# Minibinder design against a Geobacteraceae archease

The target was an archease domain-containing protein from Geobacteraceae. The site comprised one face of a helix, together with neighboring strands and loops.

Target sequence: MPYQYRGDIAHADVAFDAWAKTLEELFRDAARATVQVMAENLEGIRRSQTVEVKLTQENEEMLLFDFLNELIFYKDARRLLLLPAELTIMRGESGVELRGTLQGEEIDPARHEMNTDVKAVTMLRYAVEKTDEGWRATVVLDV

Starting binder: QPLDLDAMSARELLEFFEELARYGPEAFANLFERARSAIDAGELSEEGAQRMRFVLRYLSRRFYRDEPVRAAVERFLQ

The two are predicted to dock like this:
């Protein structure tokens, strides 16, 4: 699940590139990269709670932006660390829709090895594009 | 020339608001409240209103802990 953190972007931010063959895989990769900034031990996150998710946006770029910010929101509002379980992304007449489930649990600082607080995904250098091999994203996190 | 909030994409709106937050918190607060009012008054297209609701939701979540921006919004609302 390929993503790579970048050290060459602005001081108060964390950034990563992600790439995948399918859009759903890209969303999973980006979600893992985002959550891992906050919780170094992804494997320590138990899948004891399930949250349904449904998002609609004009295009794939805005859909990923909305999706990652939903993960951050659940962390802030409910102290819940969530990762994608089932995801389906479909293009319709009025845009792109994501449906699925997120699974995780409330923050346990020691077991999750909590680290950096992520405030939001930003538009700074944010990009999602289709490539010959699939999909690629650059994501900048406000920390 | 006046901004046409209904003609701007979500990315354009987000980038513009982020710039205002960095350099002009009073201008940010004014535009935020203008956009919210435009939704409530039915001044945007159905698509534009949906887009703006998303933008404002993101901005309120992102900037509620940014003291210069939050303070400007609070002063605007008083």

The 78-residue binder faced the site with its first and third helices. All structures, and all verdicts on whether binding rose, fell or held, were computed rather than measured. Each design added mutations to the best binder so far, called the incumbent, and was compared with it.

## The D142 edge and the M123 loop

Design 1 combined R51S and R62I in the third helix. Binder R51 had grazed target E58, while binder R62 had lain against target A120 and T122 and formed a salt bridge with D142. The pair was predicted to reduce binding sharply, and no reliable pose emerged. Isoleucine cannot pair with a carboxylate, which may have contributed.

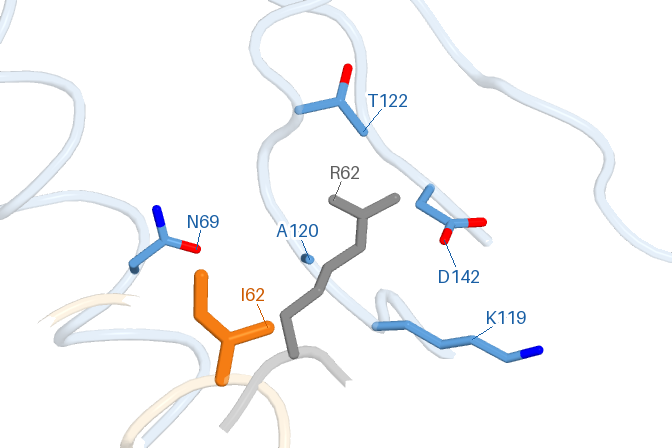
R62I near target A120, T122 and D142, with the old side chain in gray, the new one in orange and target residues in blue. Here and below, any dashes link polar atoms that lie close in one sampled model; the discussion ignores those that don't recur across predictions.

Design 2 replaced the same arginines, one near target E58 and the other paired with target D142, through R51Q and R62M. It likely ranked far below the incumbent as a binder. The glutamine still brushed target E58, but the methionine retained only target A120. A long, flexible side chain apparently could not substitute for the charge at position 62, though neither mutation was tested alone.

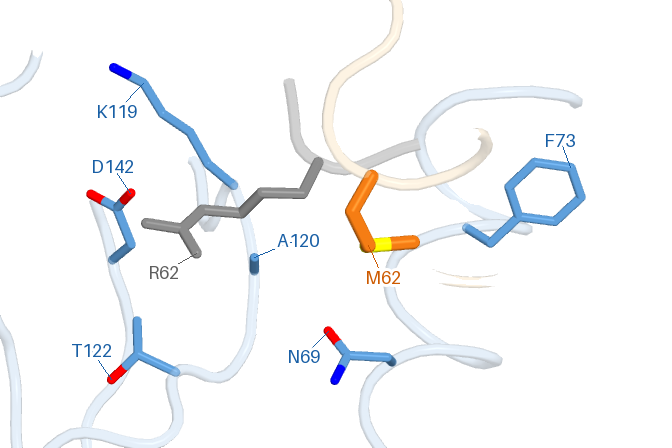
R62M near target A120, T122 and D142.

Design 3 made R11V and E18W in the first helix. Binder R11 had paired with target E61, rested on M123 and hydrogen-bonded to the Y126 backbone. Binder E18 had hydrogen-bonded to the target M123 backbone. The mutations were expected to lower affinity greatly. Valine kept only target M123, and tryptophan lay on target T122 and D142, while binder R62 came near the like-charged target K119. Lost polar contacts and crowding were both plausible causes.

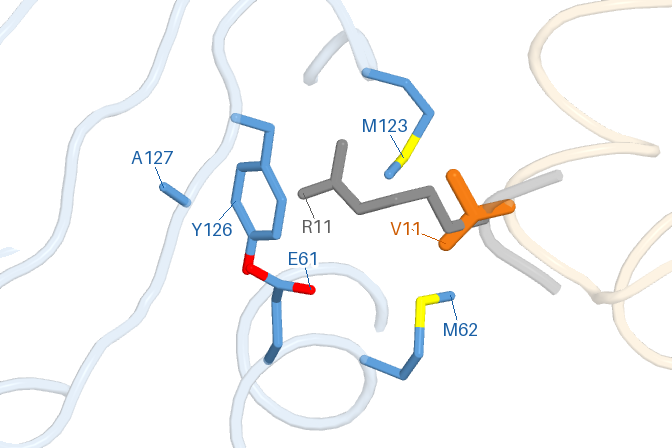
R11V near target E61, M123 and Y126.

Design 4 carried E18L and R61L. Binder E18 had supplied the backbone bond to target M123, and third-helix R61 had paired with target E70 and leaned on F73. Modelled engagement of the target was reduced. The leucines packed on target M123 and F73 respectively, and binder R57 picked up target E70 and F73. These contacts seemingly did not repay the loss of the original polar ones.

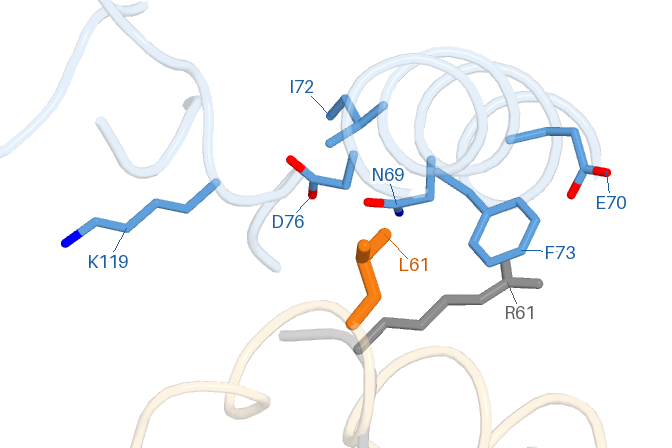
R61L near target E70 and F73.

## The helix face from M62 to F73

Design 5 introduced E15K in the first helix and R57Y in the third. Binder E15 had rested on target M123, and binder R57 had formed a salt bridge with target D66. Predicted binding fell steeply, and the model could not place the binder with confidence. Removing a positive charge opposite the acidic helix was one possible cause, and reversing the charge at position 15 was another.

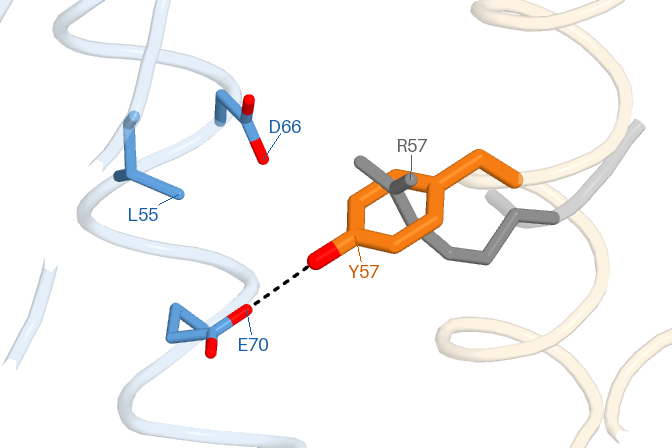
R57Y near target D66 and E70.

Design 6 paired A10L with F54M. First-helix A10 had touched target M62, and third-helix F54 had spread across target Q57, M62, F65 and D66. This binder likely ranked far below the incumbent. Leucine reached target E58 as well as M62, and binder Y64 gained target F73 and A77, but methionine touched only target Q57. The broad phenyl ring had probably covered the nonpolar patch in a way that a slender chain could not.

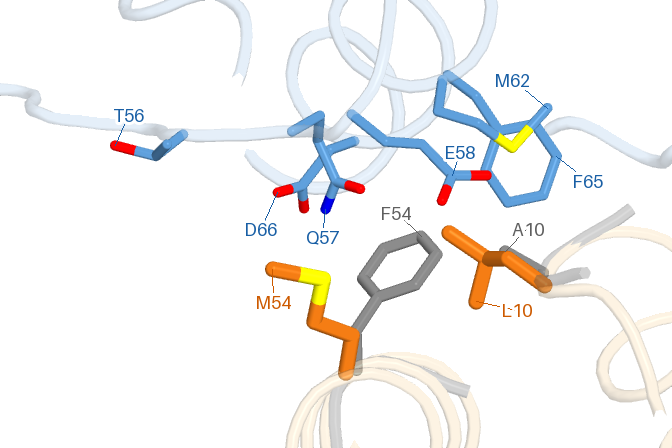
F54M and A10L near target Q57, E58, M62 and F65.

Design 7 made F54H and R65G. Binder F54 had covered the target M62 and F65 patch, and binder R65, in the loop after the third helix, had paired with target D117. Affinity was expected to drop substantially, and no dependable complex was obtained. Histidine is smaller and more polar than phenylalanine, and glycine cannot form a salt bridge, so either could have been responsible.

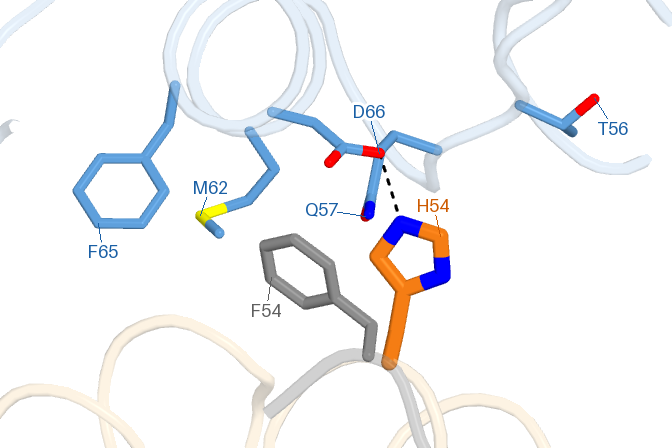
F54H near target M62, F65 and D66.

Design 8 used R11F and E18F, replacing the binder residues that had bonded to target E61 and to the backbone at Y126 and M123. Computed engagement was much weaker. Binder F11 packed on target M62, F65, M123 and Y126, and binder F18 on target M123, while binder R62 lost its packing on target A120 and D142. The added nonpolar contact apparently did not offset the bonds and packing given up.

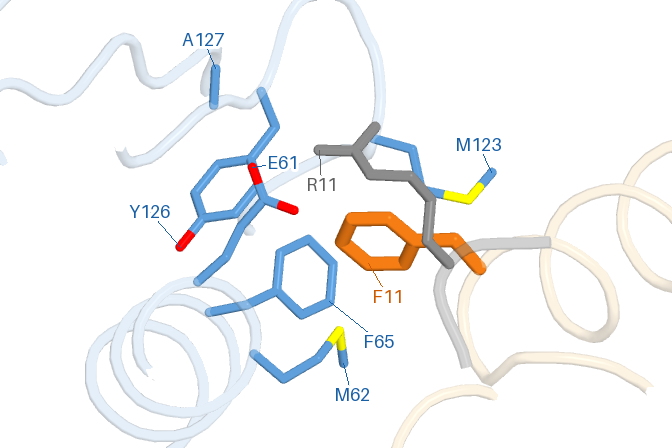
R11F near target M62, F65, M123 and Y126.

Design 9 combined E15D with R61L. Binder E15 had lain on target M123, and binder R61 had engaged target E70 and F73. The variant was predicted to reduce binding severely. Aspartate scarcely reached target M123, leucine kept F73, and binder R57 again took up target E70. Because R61L had fared less badly in design 4, shortening residue 15 may have added to the cost.

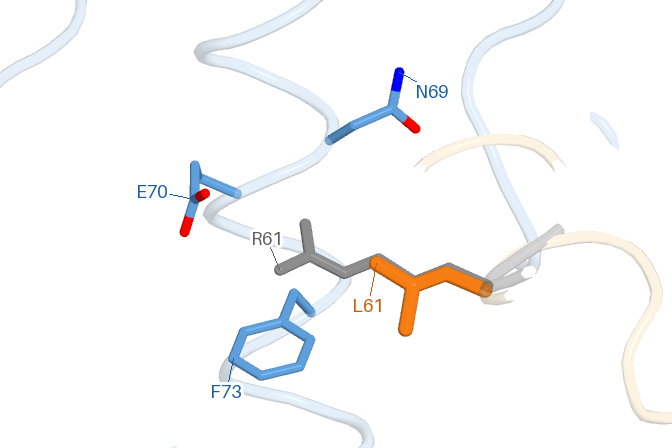
R61L beside target N69, E70 and F73.

Design 10 made R57Q and R61Q, replacing the binder arginines paired with target D66 and E70. It likely ranked below the incumbent. Binder Q57 had no stable partner, binder Q61 kept only target F73, and binder R65 lost its bridge to target D117. Glutamine is polar but neutral, so the result suggested that this acidic stretch favored actual positive charge.

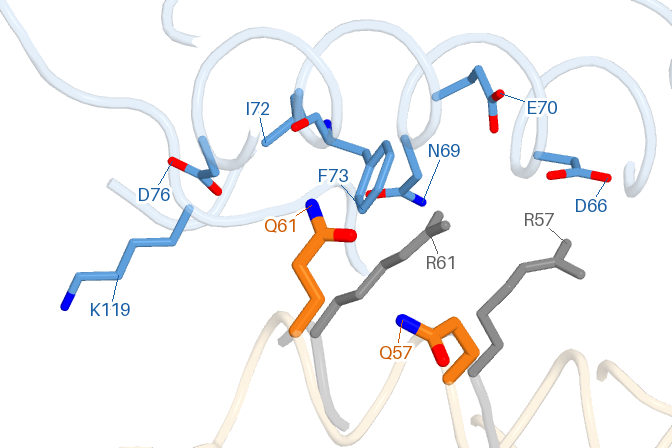
R61Q and R57Q near target D66, E70 and F73.

Design 11 carried E18L and Y58L. Binder E18 had bonded to the target M123 backbone. Third-helix Y58 had packed on target F65, N69 and A120 and hydrogen-bonded to the V121 backbone. The mutations were expected to lower affinity considerably. The pose shifted, leaving binder L58 on target F65 and D66 and binder L18 barely in reach of M123. Binder F54 lost target M62, F65 and D66. Tyrosine's reach from the helix to the strand had probably helped to position the binder.

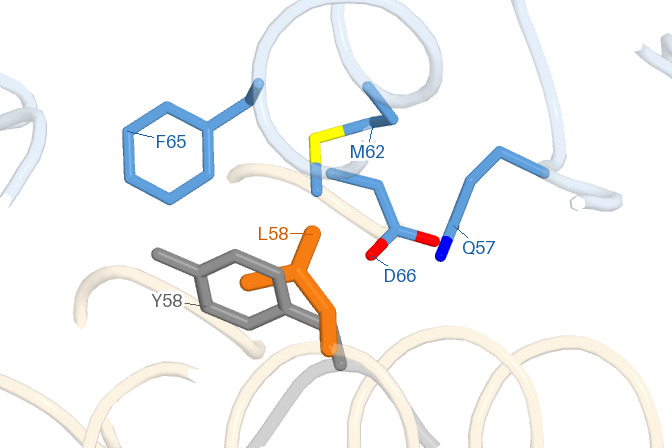
Y58L near target F65 and D66, with the old binder laid onto the new pose.

Design 12 joined F54M to R65I, altering the binder's ring on target M62 and F65 and its salt bridge to target D117. Modelled engagement was greatly reduced, with no convincing pose. The outcome echoed designs 6 and 7 and again pointed toward a need for phenylalanine, although the loop mutation could have shared the blame.

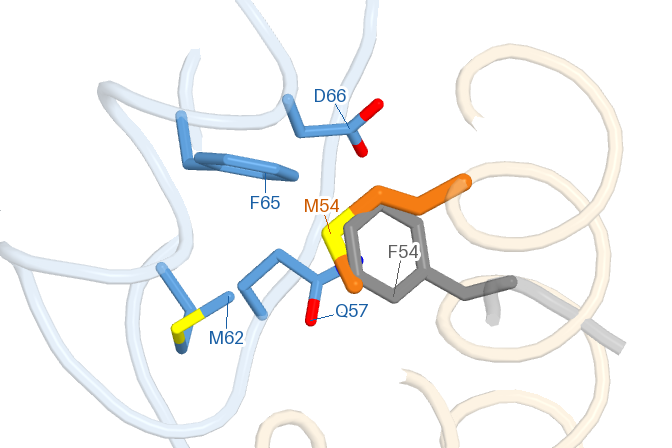
F54M near target Q57, M62, F65 and D66.

## The polar contacts on either side of M123

Design 13 made R11E and R65K. Binder R11 had engaged target E61, M123 and Y126, and binder R65 had paired with target D117. Predicted binding dropped sharply, and the binder's placement was uncertain. Lysine preserved the charge at position 65, so the likelier cause was the glutamate, which would face a like charge in target E61.

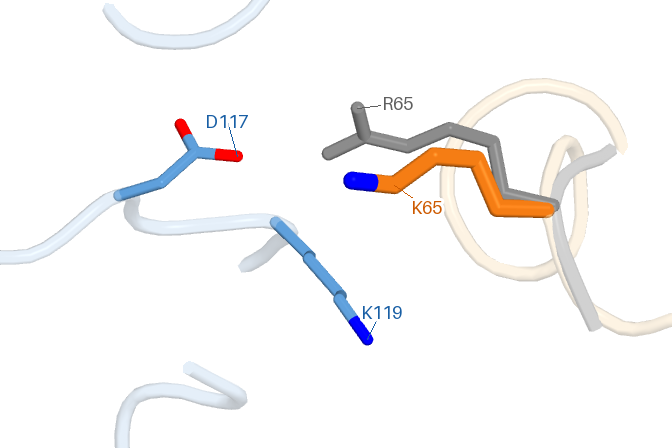
R65K near target D117 and K119, with the variant laid onto the earlier design's pose.

Design 14 combined E18K and R57Q. Binder E18 had bonded to the target M123 backbone, and binder R57 had paired with target D66. It likely ranked far below the incumbent, and it yielded no trustworthy pose. Lysine cannot accept a hydrogen bond as glutamate does, which may have compounded the loss of the salt bridge.

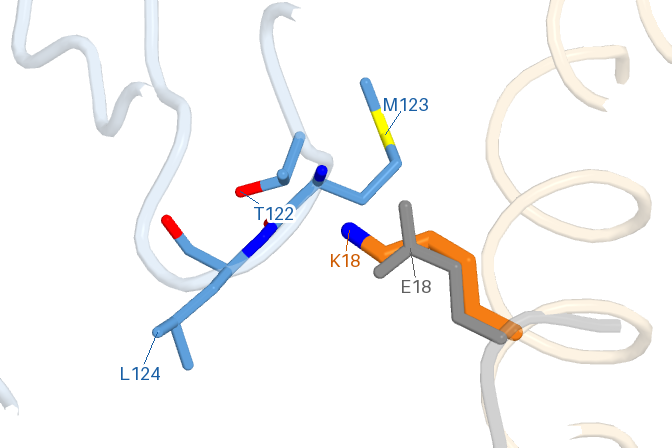
E18K near target T122, M123 and L124, with the variant laid onto the earlier design's pose.

Design 15 introduced R11Y and L14M. Binder R11 had contacted target E61, M123 and Y126, and first-helix L14 had packed on target F65 and M123. Affinity was expected to stay about the same, and the incumbent was retained. In a shifted pose, tyrosine touched only target M123, while methionine kept both of leucine's partners. Binder R57 gained a bridge to target E70, but binder E15 left target M123 and binder Y58 lost its bond to target V121. The contacts did not readily explain the tie, which suggested that the original bonds at positions 11 and 58 were not indispensable.

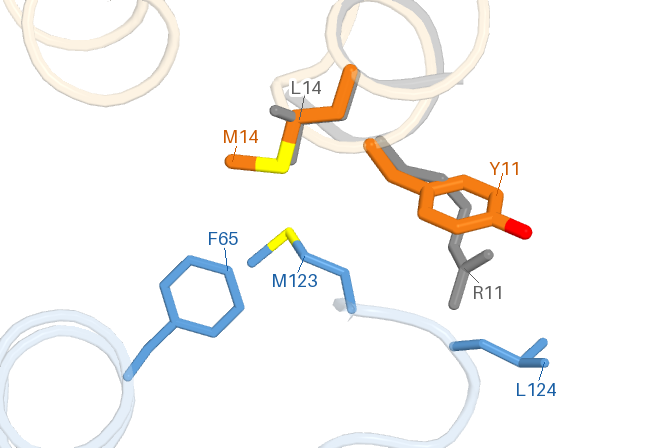
R11Y and L14M near target F65, M123 and L124, with the old binder laid onto the new pose.

## E58 and the F65 patch

Design 16 made A10K and F54R. Binder A10 had touched target M62, and binder F54 had covered target Q57, M62, F65 and D66. Computed engagement was far poorer. Lysine kept target M62 and paired with D66, but the arginine found no lasting contact. The pose moved, and the binder's bridges to target E70 and D117 disappeared. Positive charge was evidently no replacement for nonpolar packing here.

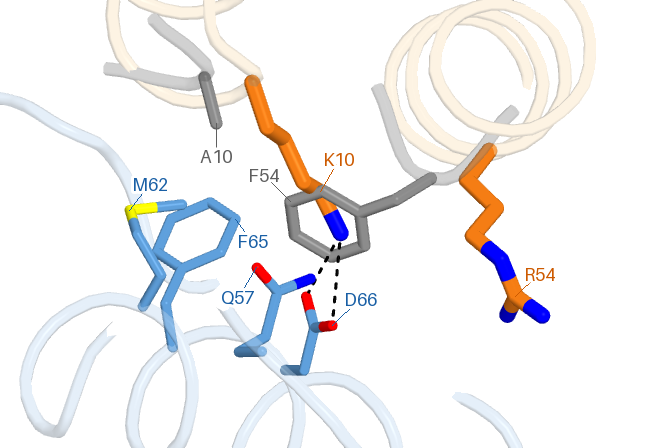
A10K and F54R near target M62, F65 and D66.

Design 17 paired E47A with Y64R. Third-helix E47 had sat close to the like-charged target E58, while binder loop residue Y64 had made no steady contact. The variant was predicted to improve binding and became the incumbent. Neither new side chain held a target contact, and binder R62 lost some packing on target D142. Relief of repulsion was a plausible reason, as was a more positive binder facing an acidic site, but the two mutations were not separated.

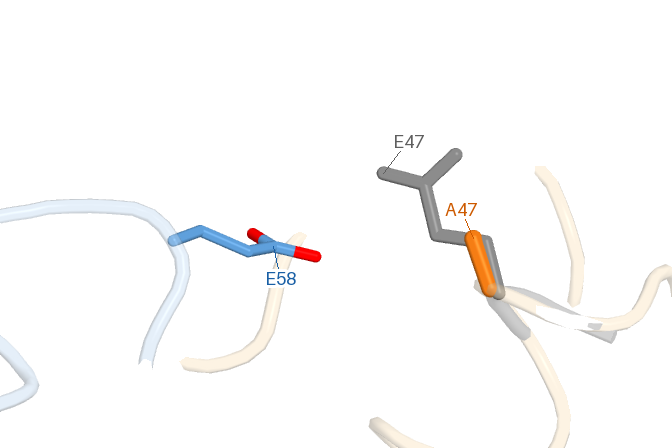
E47A near target E58.

Design 18 added R11K and L14I to that new incumbent. Binder R11 had engaged target E61, M123 and the Y126 backbone, and binder L14 had lain on target F65 and M123. The result likely ranked above the incumbent, and both mutations were carried forward. Lysine preserved all of arginine's interactions and also packed on target E61. Isoleucine kept leucine's partners, and binder E18 gained packing on target M123. The pair may have tightened the fit while preserving its chemistry.

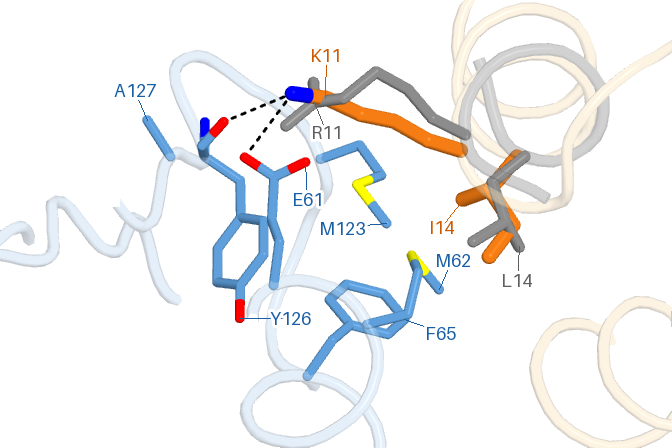
R11K and L14I near target E61, F65, M123 and Y126.

Design 19 made E15L and F54I. In the incumbent, binder E15 had rested on target M123, and binder F54 on target M62, F65 and D66. The mutations were expected to lower affinity steeply. Leucine still touched target M123, but isoleucine reached only target Q57, and binder R51 lost a salt bridge with target E58. As with methionine, hydrophobicity without the ring's shape seemed insufficient.

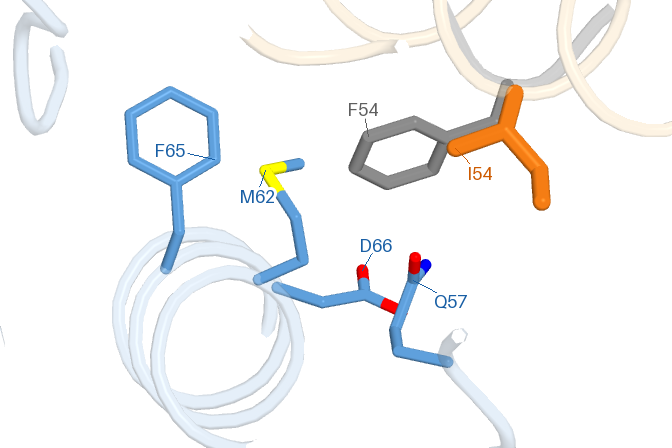
F54I near target Q57, M62, F65 and D66.

## The whole interface

The best binder overall was design 18, which carried R11K, L14I, E47A and Y64R. It was predicted to bind better than the starting design, and its interface was modelled with confidence.

Final binder: QPLDLDAMSAKELIEFFEELARYGPEAFANLFERARSAIDAGELSEAGAQRMRFVLRYLSRRFRRDEPVRAAVERFLQ

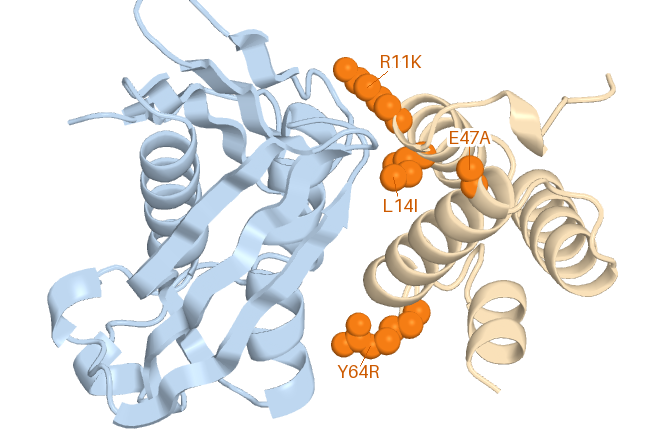
The final complex, with the target in pale blue, the binder in pale orange and the side chains that differ from the start as orange spheres.

Because every design changed two residues, the preferences at single positions remained inferences. The predictions favored a nonpolar center over target M62, F65 and M123, supplied by binder F54, Y58 and an aliphatic residue at 14, with a small alanine at 10. Every design that replaced F54 fared far worse. Binder E15 and E18 were best left against the target M123 loop, where E18 bonded to the backbone.

Around that center, the predictions favored positive side chains opposite the target's acids: binder K11 at E61, R51 at E58, R57 at D66, R61 at E70 and R62 at D142. Position 11 allowed some latitude, since tyrosine was tolerated alongside L14M. The changes to avoid were acidic residues facing target E58 or E61, neutral replacements for the third helix's bridging arginines, hydrophobic or positive residues at binder position 18, and the loss of either aromatic ring at binder positions 54 and 58.